# Mutating a minibinder against sporulation initiation phosphotransferase F

The target is sporulation initiation phosphotransferase F, a bacterial protein: MTLLKRDKANYRILITDDDDDCRSSLNDIFEPEGYKTYLASCGREAVEIAKYELLHVLIMDVHMPDFSGFETFEFIKEEKKIQIPCIFVSADTSKDLKFMAIEANAYTFISKPINKEIIKYAVEQSLEKYYWK

The starting design is a 93-residue minibinder: MKESDEKLIEKKLKELDRRAVEFDEKIKKAKGKEKEKVIEEMFKDARESYEELIKIAGDDEDAKEDIIIEIAFSNFNGSIDIDKEEFKRKVFN

Predicted complex (target, then binder):
Amino acid sequence: MTLLKRDKANYRILITDDDDDCRSSLNDIFEPEGYKTYLASCGREAVEIAKYELLHVLIMDVHMPDFSGFETFEFIKEEKKIQIPCIFVSADTSKDLKFMAIEANAYTFISKPINKEIIKYAVEQSLEKYYWK
Amino acid sequence: MKESDEKLIEKKLKELDRRAVEFDEKIKKAKGKEKEKVIEEMFKDARESYEELIKIAGDDEDAKEDIIIEIAFSNFNGSIDIDKEEFKRKVFN
Repeated sequence: MTLLKRDKANYRILITDDDDDCRSSLNDIFEPEGYKTYLASCGREAVEIAKYELLHVLIMDVHMPDFSGFETFEFIKEEKKIQIPCIFVSADTSKDLKFMAIEANAYTFISKPINKEIIKYAVEQSLEKYYWK
Repeated sequence: MKESDEKLIEKKLKELDRRAVEFDEKIKKAKGKEKEKVIEEMFKDARESYEELIKIAGDDEDAKEDIIIEIAFSNFNGSIDIDKEEFKRKVFN
């Protein structure tokens, strides 16, 4: 049912960023929109959440201590055995990182500082592409 | 590369992104051979855009890499219907 599929309360976003301010800012963008948000401060926590929670979109910092965003995304893909759209975010805008995101099958790559409207649009488009038929 | 060429590339990449959204909608509605035909049309459109943009970039290798990245994110990345390796071969080669 089209209206039920578009209800934001049906969709679960995992936000992974080791910077408390960035993680909080992303939560403040999406929680008021009606999404159910999950917060992880590192890759290990993100993988643990993915084991037990249904997730529809990943917002993933690239440069984190211990597990990078790329490594974290790979572990989540192995854990879930399904395709979940991943939006990488980073202050590092090097072309090499963007090519790595392309090769990892990321949905997209967004530069920090994050523009609120850009990331909202990316999330909405990823939900439409993956879940709305 | 000249500033006018940079702005022209930016404009054409925005137009390509708009067309990519339109192709995505058609692909979602299409079935069977019709879907395959729409995907082939998308590949052709992307290839023509790539060739035009590369000519504008000329010898600017940095700009050429940006063109590839932007086309990839617009047309195939995150898609469940597009074969990524086939797209790369048919569009960027």

On one side of the target's site, a helix presents hydrophobic Phe99, Ala101 and Ile102 among charged Lys95, Lys98 and Glu103. A loop carrying Asn105, Ala106 and Tyr107 leads into a strand with Thr108 and Phe109. On the other side lie the helical residues Tyr121, Gln125, Glu128, Lys129 and Tyr130, followed by Trp132 in a loop.

All structures and outcomes here are computed, so any change in binding is a prediction rather than a measurement. Each mutant is made from, and compared with, the best design so far, called the template. Residues belong to the binder unless assigned to the target.

## p.Ile69Ala + p.Asn77Leu

What happens when Ile69 in helix 3 shrinks and the loop residue Asn77 turns hydrophobic? The mutant is inferior by the score and is discarded.

Ile69 lies against target Lys95, Lys98, Phe99 and Ile102, while Asn77 touches target Ile102 and hydrogen-bonds to the backbone of target Ala106. The mutant docks differently, with Ala69 grazing target Gln125 and Leu77 finding no lasting partner. Either loss could be responsible.

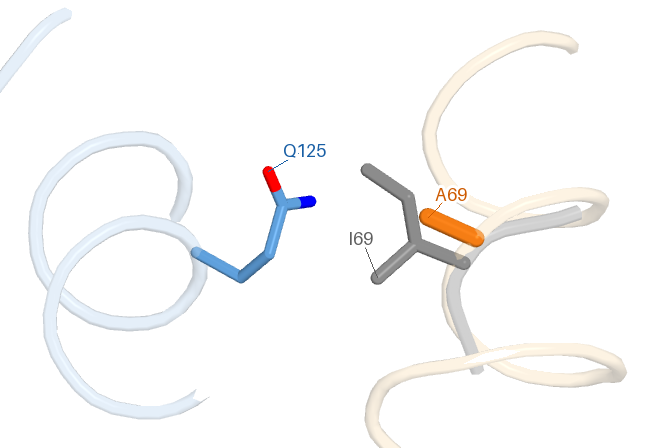
The p.Ile69Ala site near target Gln125, with the old binder overlaid on the new pose, the old side chain gray, the new one orange and the target blue. These views use one predicted model apiece and draw its polar contacts as dashes; the discussion ignores those that don't recur across predictions.

## p.Lys14Phe

Does an aromatic ring in place of a lysine in helix 1 matter? By the score, the two designs are about level, and the template stays. Neither side chain keeps a contact with the target, which probably explains the indifference.

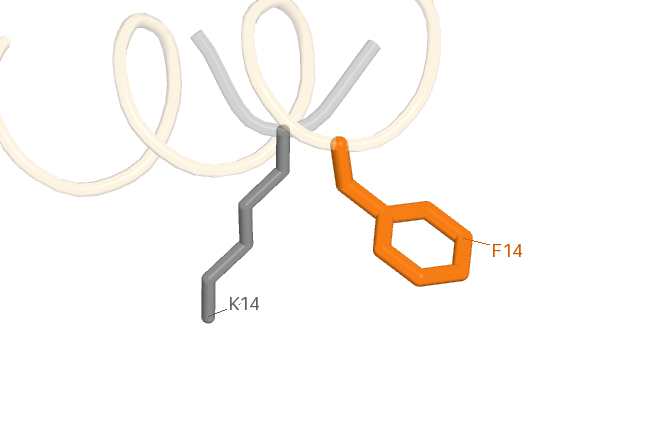
The p.Lys14Phe site, with no target residue near enough to show.

## p.Ile80Trp

What about a much larger side chain in the loop? The mutant is roughly equal by the score and is not kept.

Ile80 only brushes target Gln83. Tryptophan hydrogen-bonds to that residue and rests against it and target Asn105 and Tyr130. Extra contacts alone evidently do not guarantee stronger predicted binding.

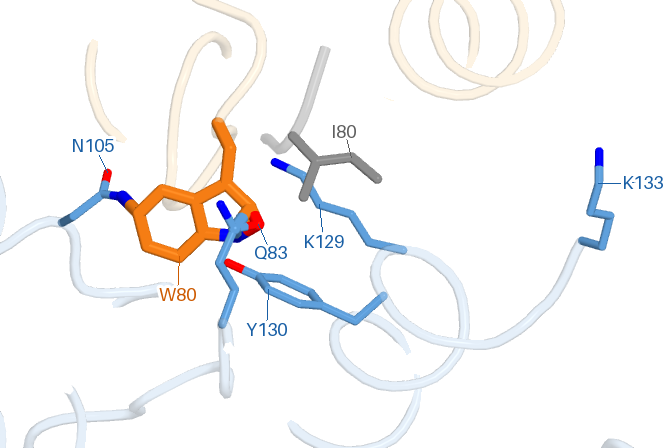
The p.Ile80Trp site with target Gln83, Asn105, Lys129, Tyr130 and Lys133.

## p.Glu25Arg

What does reversing a charge in helix 1 do? It gives a design that is superior by the score, and Arg25 enters the template.

Glu25 holds a negative charge close to target Glu128, whereas arginine forms a salt bridge with it. Turning repulsion into attraction is the likely benefit. Elsewhere, Phe73 gains contact with target Ala101, and Ser79 with target Tyr130.

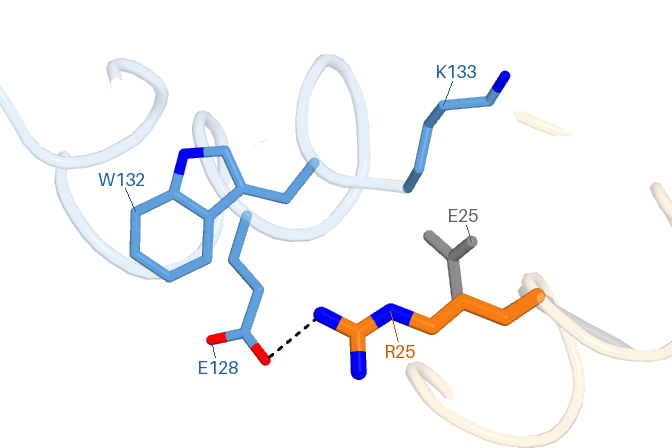
The p.Glu25Arg site with target Glu128, Trp132 and Lys133, the old binder overlaid on the new pose.

## p.Asp17His

And if an aspartate earlier in that helix becomes histidine? This mutant is superior by the score, so His17 is carried forward with Arg25.

Asp17 scarcely reaches target Gln125, but histidine hydrogen-bonds to target Tyr121, plausibly giving helix 1 another anchor. Other contacts adjust too: Asn77 gains a hydrogen bond to the backbone of target Ile102, and Lys28 moves its bond from the backbone of target Lys129 to that of target Glu128.

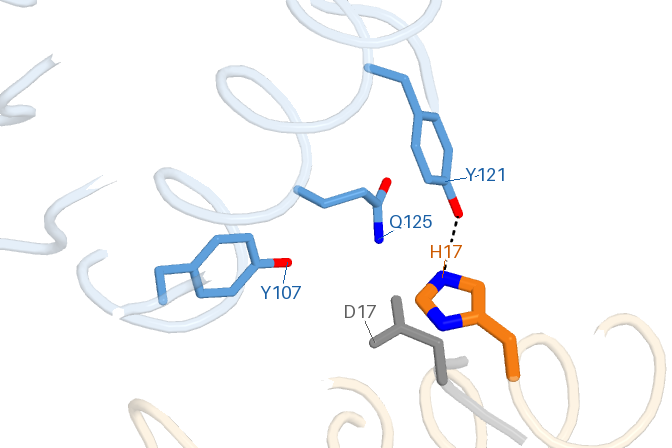
The p.Asp17His site with target Tyr107, Tyr121 and Gln125.

## p.Asn77Gly

How does the loop respond to having no side chain at position 77? The result is inferior by the score, and Asn77 stays.

Glycine preserves the main-chain hydrogen bond to target Lys129, but loses asparagine's bonds to the backbone of target Ile102 and Ala106, along with its packing on the former. Gly78 picks up a backbone bond with target Ala106, apparently too little to replace the amide.

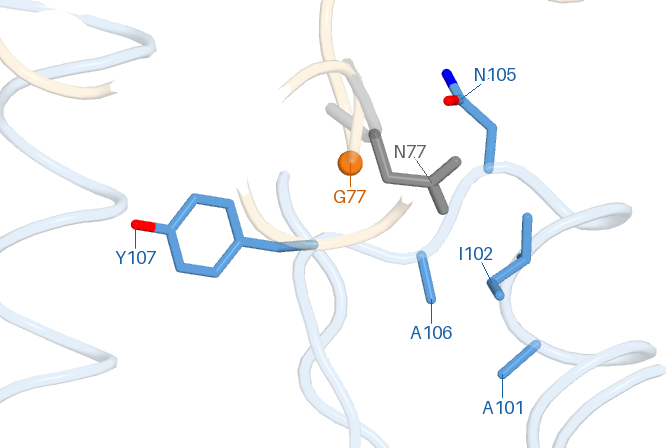
The p.Asn77Gly site with target Ala101, Ile102, Asn105, Ala106 and Tyr107.

## p.Gly78Met

What if the neighbouring glycine acquires a side chain? The mutant is far inferior by the score and is dropped.

The backbone of Gly78 hydrogen-bonds to target Asn105 and Tyr130. Met78 instead leans on target Lys129 and bonds to it through the main chain, while the His17 hydrogen bond and Arg25 salt bridge disappear. Methionine may be too bulky here, or unable to adopt glycine's backbone angles.

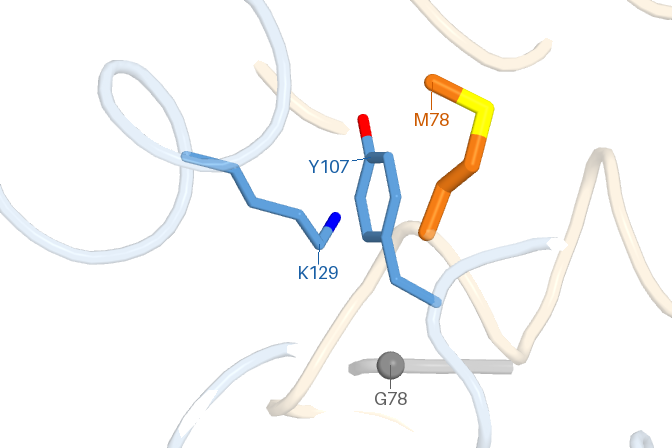
The p.Gly78Met site with target Tyr107 and Lys129, the old binder overlaid on the new pose.

## p.Ile69Asp

How does an acid fare at position 69 in helix 3? By the score it is far inferior, and isoleucine remains.

Ile69 fits against target Phe99, Ile102, Lys95 and Lys98. With aspartate, the binder cannot be placed reliably, so there are no new contacts to interpret. Despite the lysines, this patch seems to want hydrocarbon, and burying a carboxylate would mean a costly loss of water.

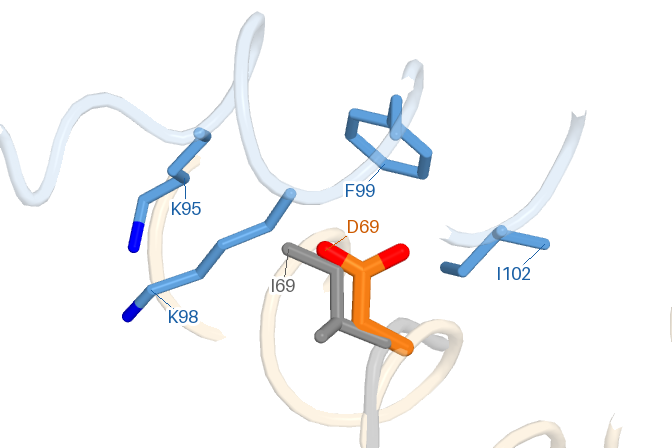
The p.Ile69Asp mutant overlaid on the earlier pose, with target Lys95, Lys98, Phe99 and Ile102.

## p.His17Phe

What comes of exchanging one ring for another in helix 1? Phenylalanine proves far inferior by the score, so His17 is retained.

The hydrogen bond to target Tyr121 gives way to a glancing contact with target Gln125, and Lys28 loses its bond to the backbone of target Glu128. This suggests that histidine's value lies in its polar nitrogens, which phenylalanine lacks.

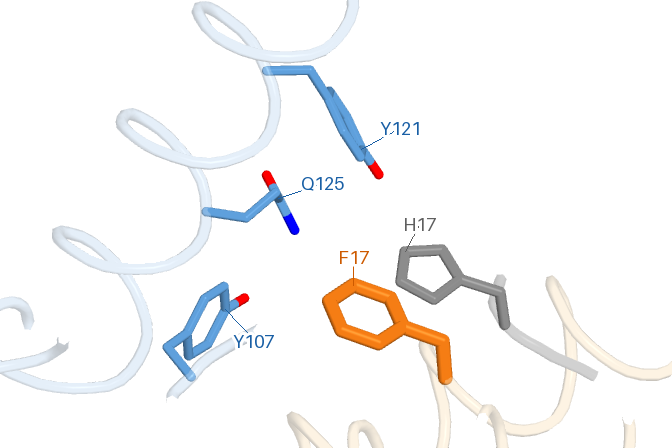
The p.His17Phe site with target Tyr107, Tyr121 and Gln125.

## p.Arg25Glu + p.Asn77Gly

Where does the original glutamate in helix 1, combined with glycine in the loop, leave the design? It is inferior by the score, and neither mutation is kept.

The salt bridge with target Glu128 reverts to a meeting of like charges, and position 77 again loses its bonds to the backbone of target Ile102 and Ala106. The earlier single mutants suggest that both changes contribute.

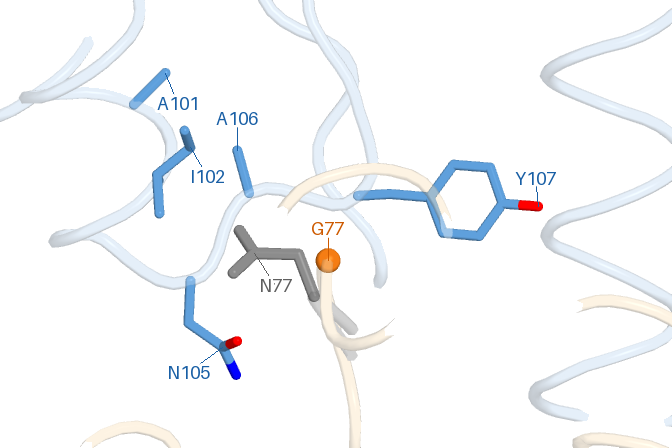
The p.Asn77Gly site in this double mutant, with target Ala101, Ile102, Asn105, Ala106 and Tyr107.

## p.Lys14Phe + p.Ile80Gln

What does phenylalanine in helix 1 do alongside glutamine in the loop? The pair is superior by the score, and both join the template.

Position 14 has no stable target contact before or after, and Gln80 gives up isoleucine's faint touch on target Gln83. Lys28 gains packing and a hydrogen bond with target Lys129, while Gly78 loses its bond to target Tyr130. These contacts do not clearly explain the gain. Since p.Lys14Phe was tried alone only on an earlier template, neither mutation can take the credit.

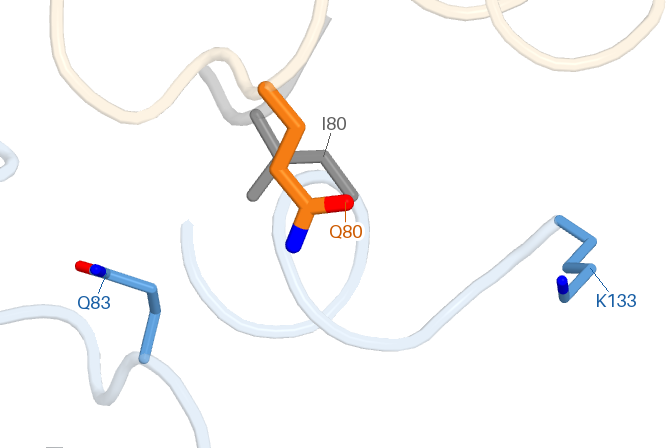
The p.Ile80Gln site with target Gln83 and Lys133.

## p.Arg25Asn + p.Phe73Arg

What if helix 1 gives up an arginine and helix 3 receives one? This mutant is far inferior by the score and is set aside.

Asn25 has no lasting contact to replace the bridge to target Glu128. Phe73 nestles among target Ala101, Ile102, Tyr107, Thr108 and Phe109, of which Arg73 retains only the last. A charge probably suits this largely nonpolar surface poorly, although the two mutations' effects cannot be separated.

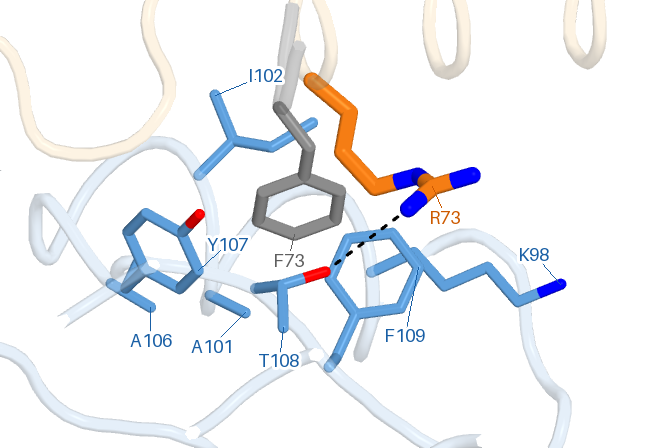
The p.Phe73Arg site with target Lys98, Ala101, Ile102, Ala106, Tyr107, Thr108 and Phe109.

## p.Phe76Leu

Does a smaller hydrophobic residue at the end of helix 3 make a difference? The mutant is comparable by the score, and the template is unchanged.

Phe76 rests on target Ile102, while leucine makes no persistent contact, and Lys84 loses its hydrogen bond to target Asn105. The ring's contact therefore appears to contribute little.

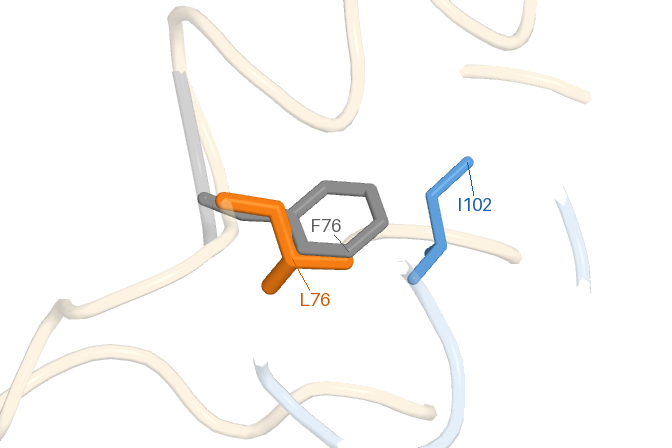
The p.Phe76Leu site with target Ile102.

## p.Val38Ile

What does one more carbon in helix 2 do? It leaves the design about even by the score, and Val38 stays. Neither residue steadily engages the target, so this conservative exchange presumably leaves the interface alone.

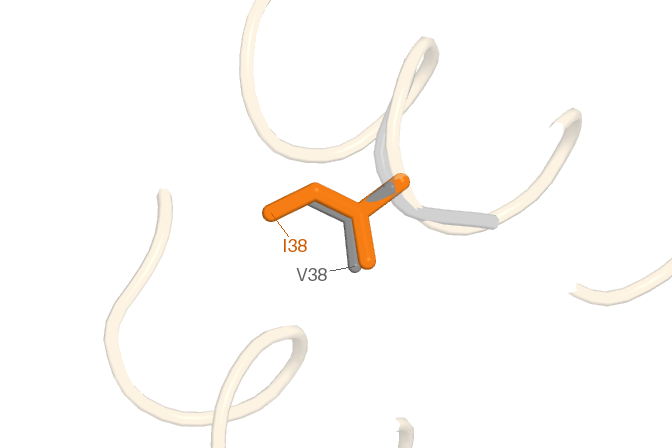
The p.Val38Ile site, with no target residue close enough to draw.

## p.Asp62Ile + p.Ser79Thr

How do branched side chains fare at these positions in helix 3 and the loop? Together they are far inferior by the score, and neither is adopted.

Asp62 forms a salt bridge with target Lys95, which isoleucine merely skims, and Glu65 loses its contact with the same lysine. Position 79 stays marginal, grazing target Lys129 and now also target Gln83. The lost bridge is the likelier cause, though it is not tested alone.

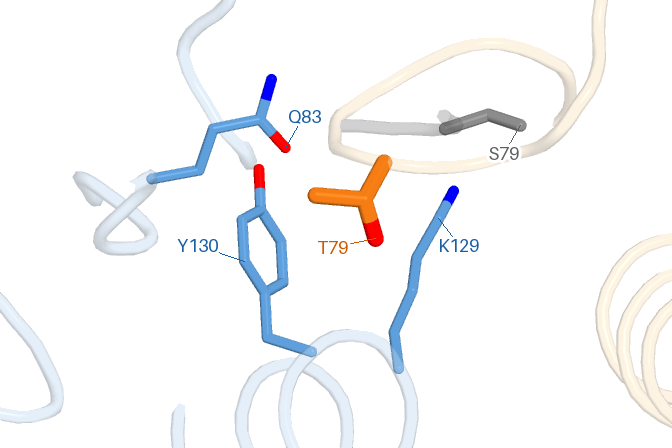
The p.Ser79Thr site with target Gln83, Lys129 and Tyr130.

## p.Lys28Asp

What follows when position 28 in helix 1 goes from positive to negative? The design is inferior by the score, so Lys28 remains.

Lysine hydrogen-bonds to the backbone of target Glu128, Lys129 and Trp132. Aspartate cannot donate those bonds and instead forms a salt bridge with target Lys133. Even with another new bridge, from Asp24 to target Lys129, the exchange seems not to repay the lost backbone bonds.

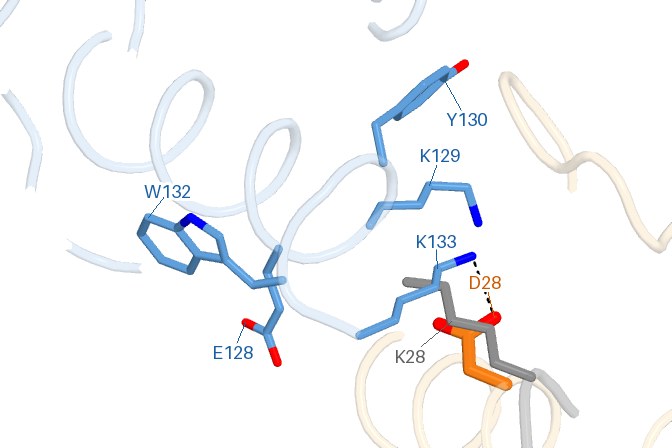
The p.Lys28Asp site with target Glu128, Lys129, Tyr130, Trp132 and Lys133.

## p.Asn77Gly

How does glycine at loop position 77 behave now that the template carries Phe14 and Gln80? It is again inferior by the score and is not kept.

The bonds to the backbone of target Ile102 and Ala106 vanish as before, despite new ones from Gly78 to target Ala106 and Tyr130. The same result on two templates strengthens the case for asparagine's side chain.

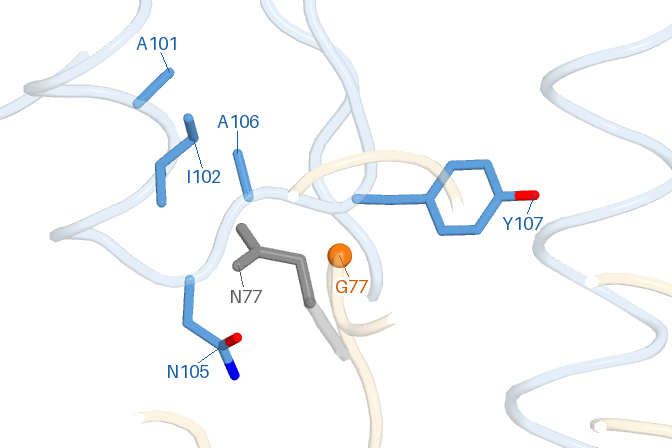
The p.Asn77Gly site on this template, with target Ala101, Ile102, Asn105, Ala106 and Tyr107.

## p.His17Phe + p.Lys84Leu

What do hydrophobic replacements in helices 1 and 4 bring? By the score the mutant is far inferior, and the template stands.

Phe17 touches target Tyr121 and Ala122 but lacks histidine's hydrogen bond. Leu84 only brushes target Ile102, where lysine bonds to that residue's backbone and to target Asn105. The binder shifts, bringing Phe14 against target Ile118 and Tyr121 while Lys28 loses bonds to the target backbone. The new packing apparently cannot replace the polar contacts, but p.His17Phe is already costly alone, so the share due to Leu84 is unknown.

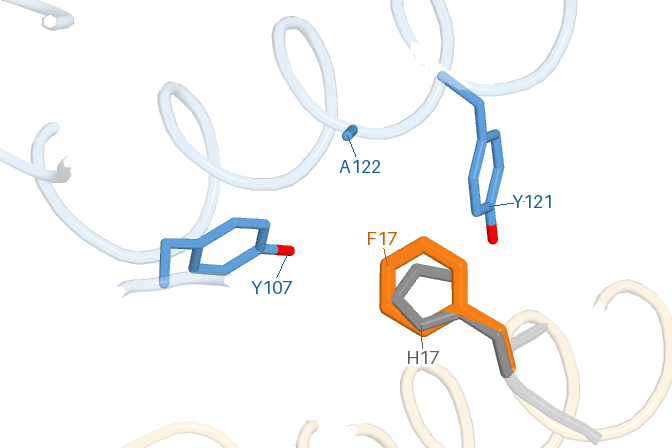
The p.His17Phe site with target Tyr107, Tyr121 and Ala122, the old binder overlaid on the new pose.

## p.Lys14Phe + p.Asp17His + p.Glu25Arg + p.Ile80Gln

The best design overall carries these four mutations. It is far superior to the start by the score, and its interface is predicted with confidence.

Its sequence is: MKESDEKLIEKKLFELHRRAVEFDRKIKKAKGKEKEKVIEEMFKDARESYEELIKIAGDDEDAKEDIIIEIAFSNFNGSQDIDKEEFKRKVFN

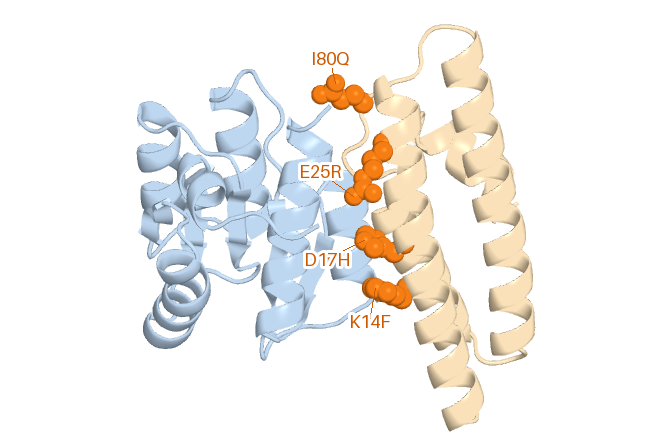
The final complex, with the target pale blue, the binder pale orange and the side chains that differ from the start as orange spheres.

What, then, does this target want from a binder? The predictions favor a hydrophobic centre, with Ile69 against target Phe99 and Ile102, and Phe73 reaching target Tyr107 and Phe109. Beside it, the acids Asp62 and Asp66 pair with target Lys95. The evidence for Phe73 and Asp62 comes from double mutants, and Asp66 is untested.

Around that centre, the predictions favor well-placed polar groups: histidine at 17 for target Tyr121, a positive charge at 25 for target Glu128, and lysine at 28 for the nearby target backbone. In the loop, they favor an amide at 77 that bonds to the target backbone, followed by glycine at 78. Positions 14, 38, 76 and 80 tolerate the substitutions tried.

They disfavor charge in the hydrophobic centre, acids at 25 or 28, bulk at 78, and hydrophobic side chains in place of those that make the polar anchors.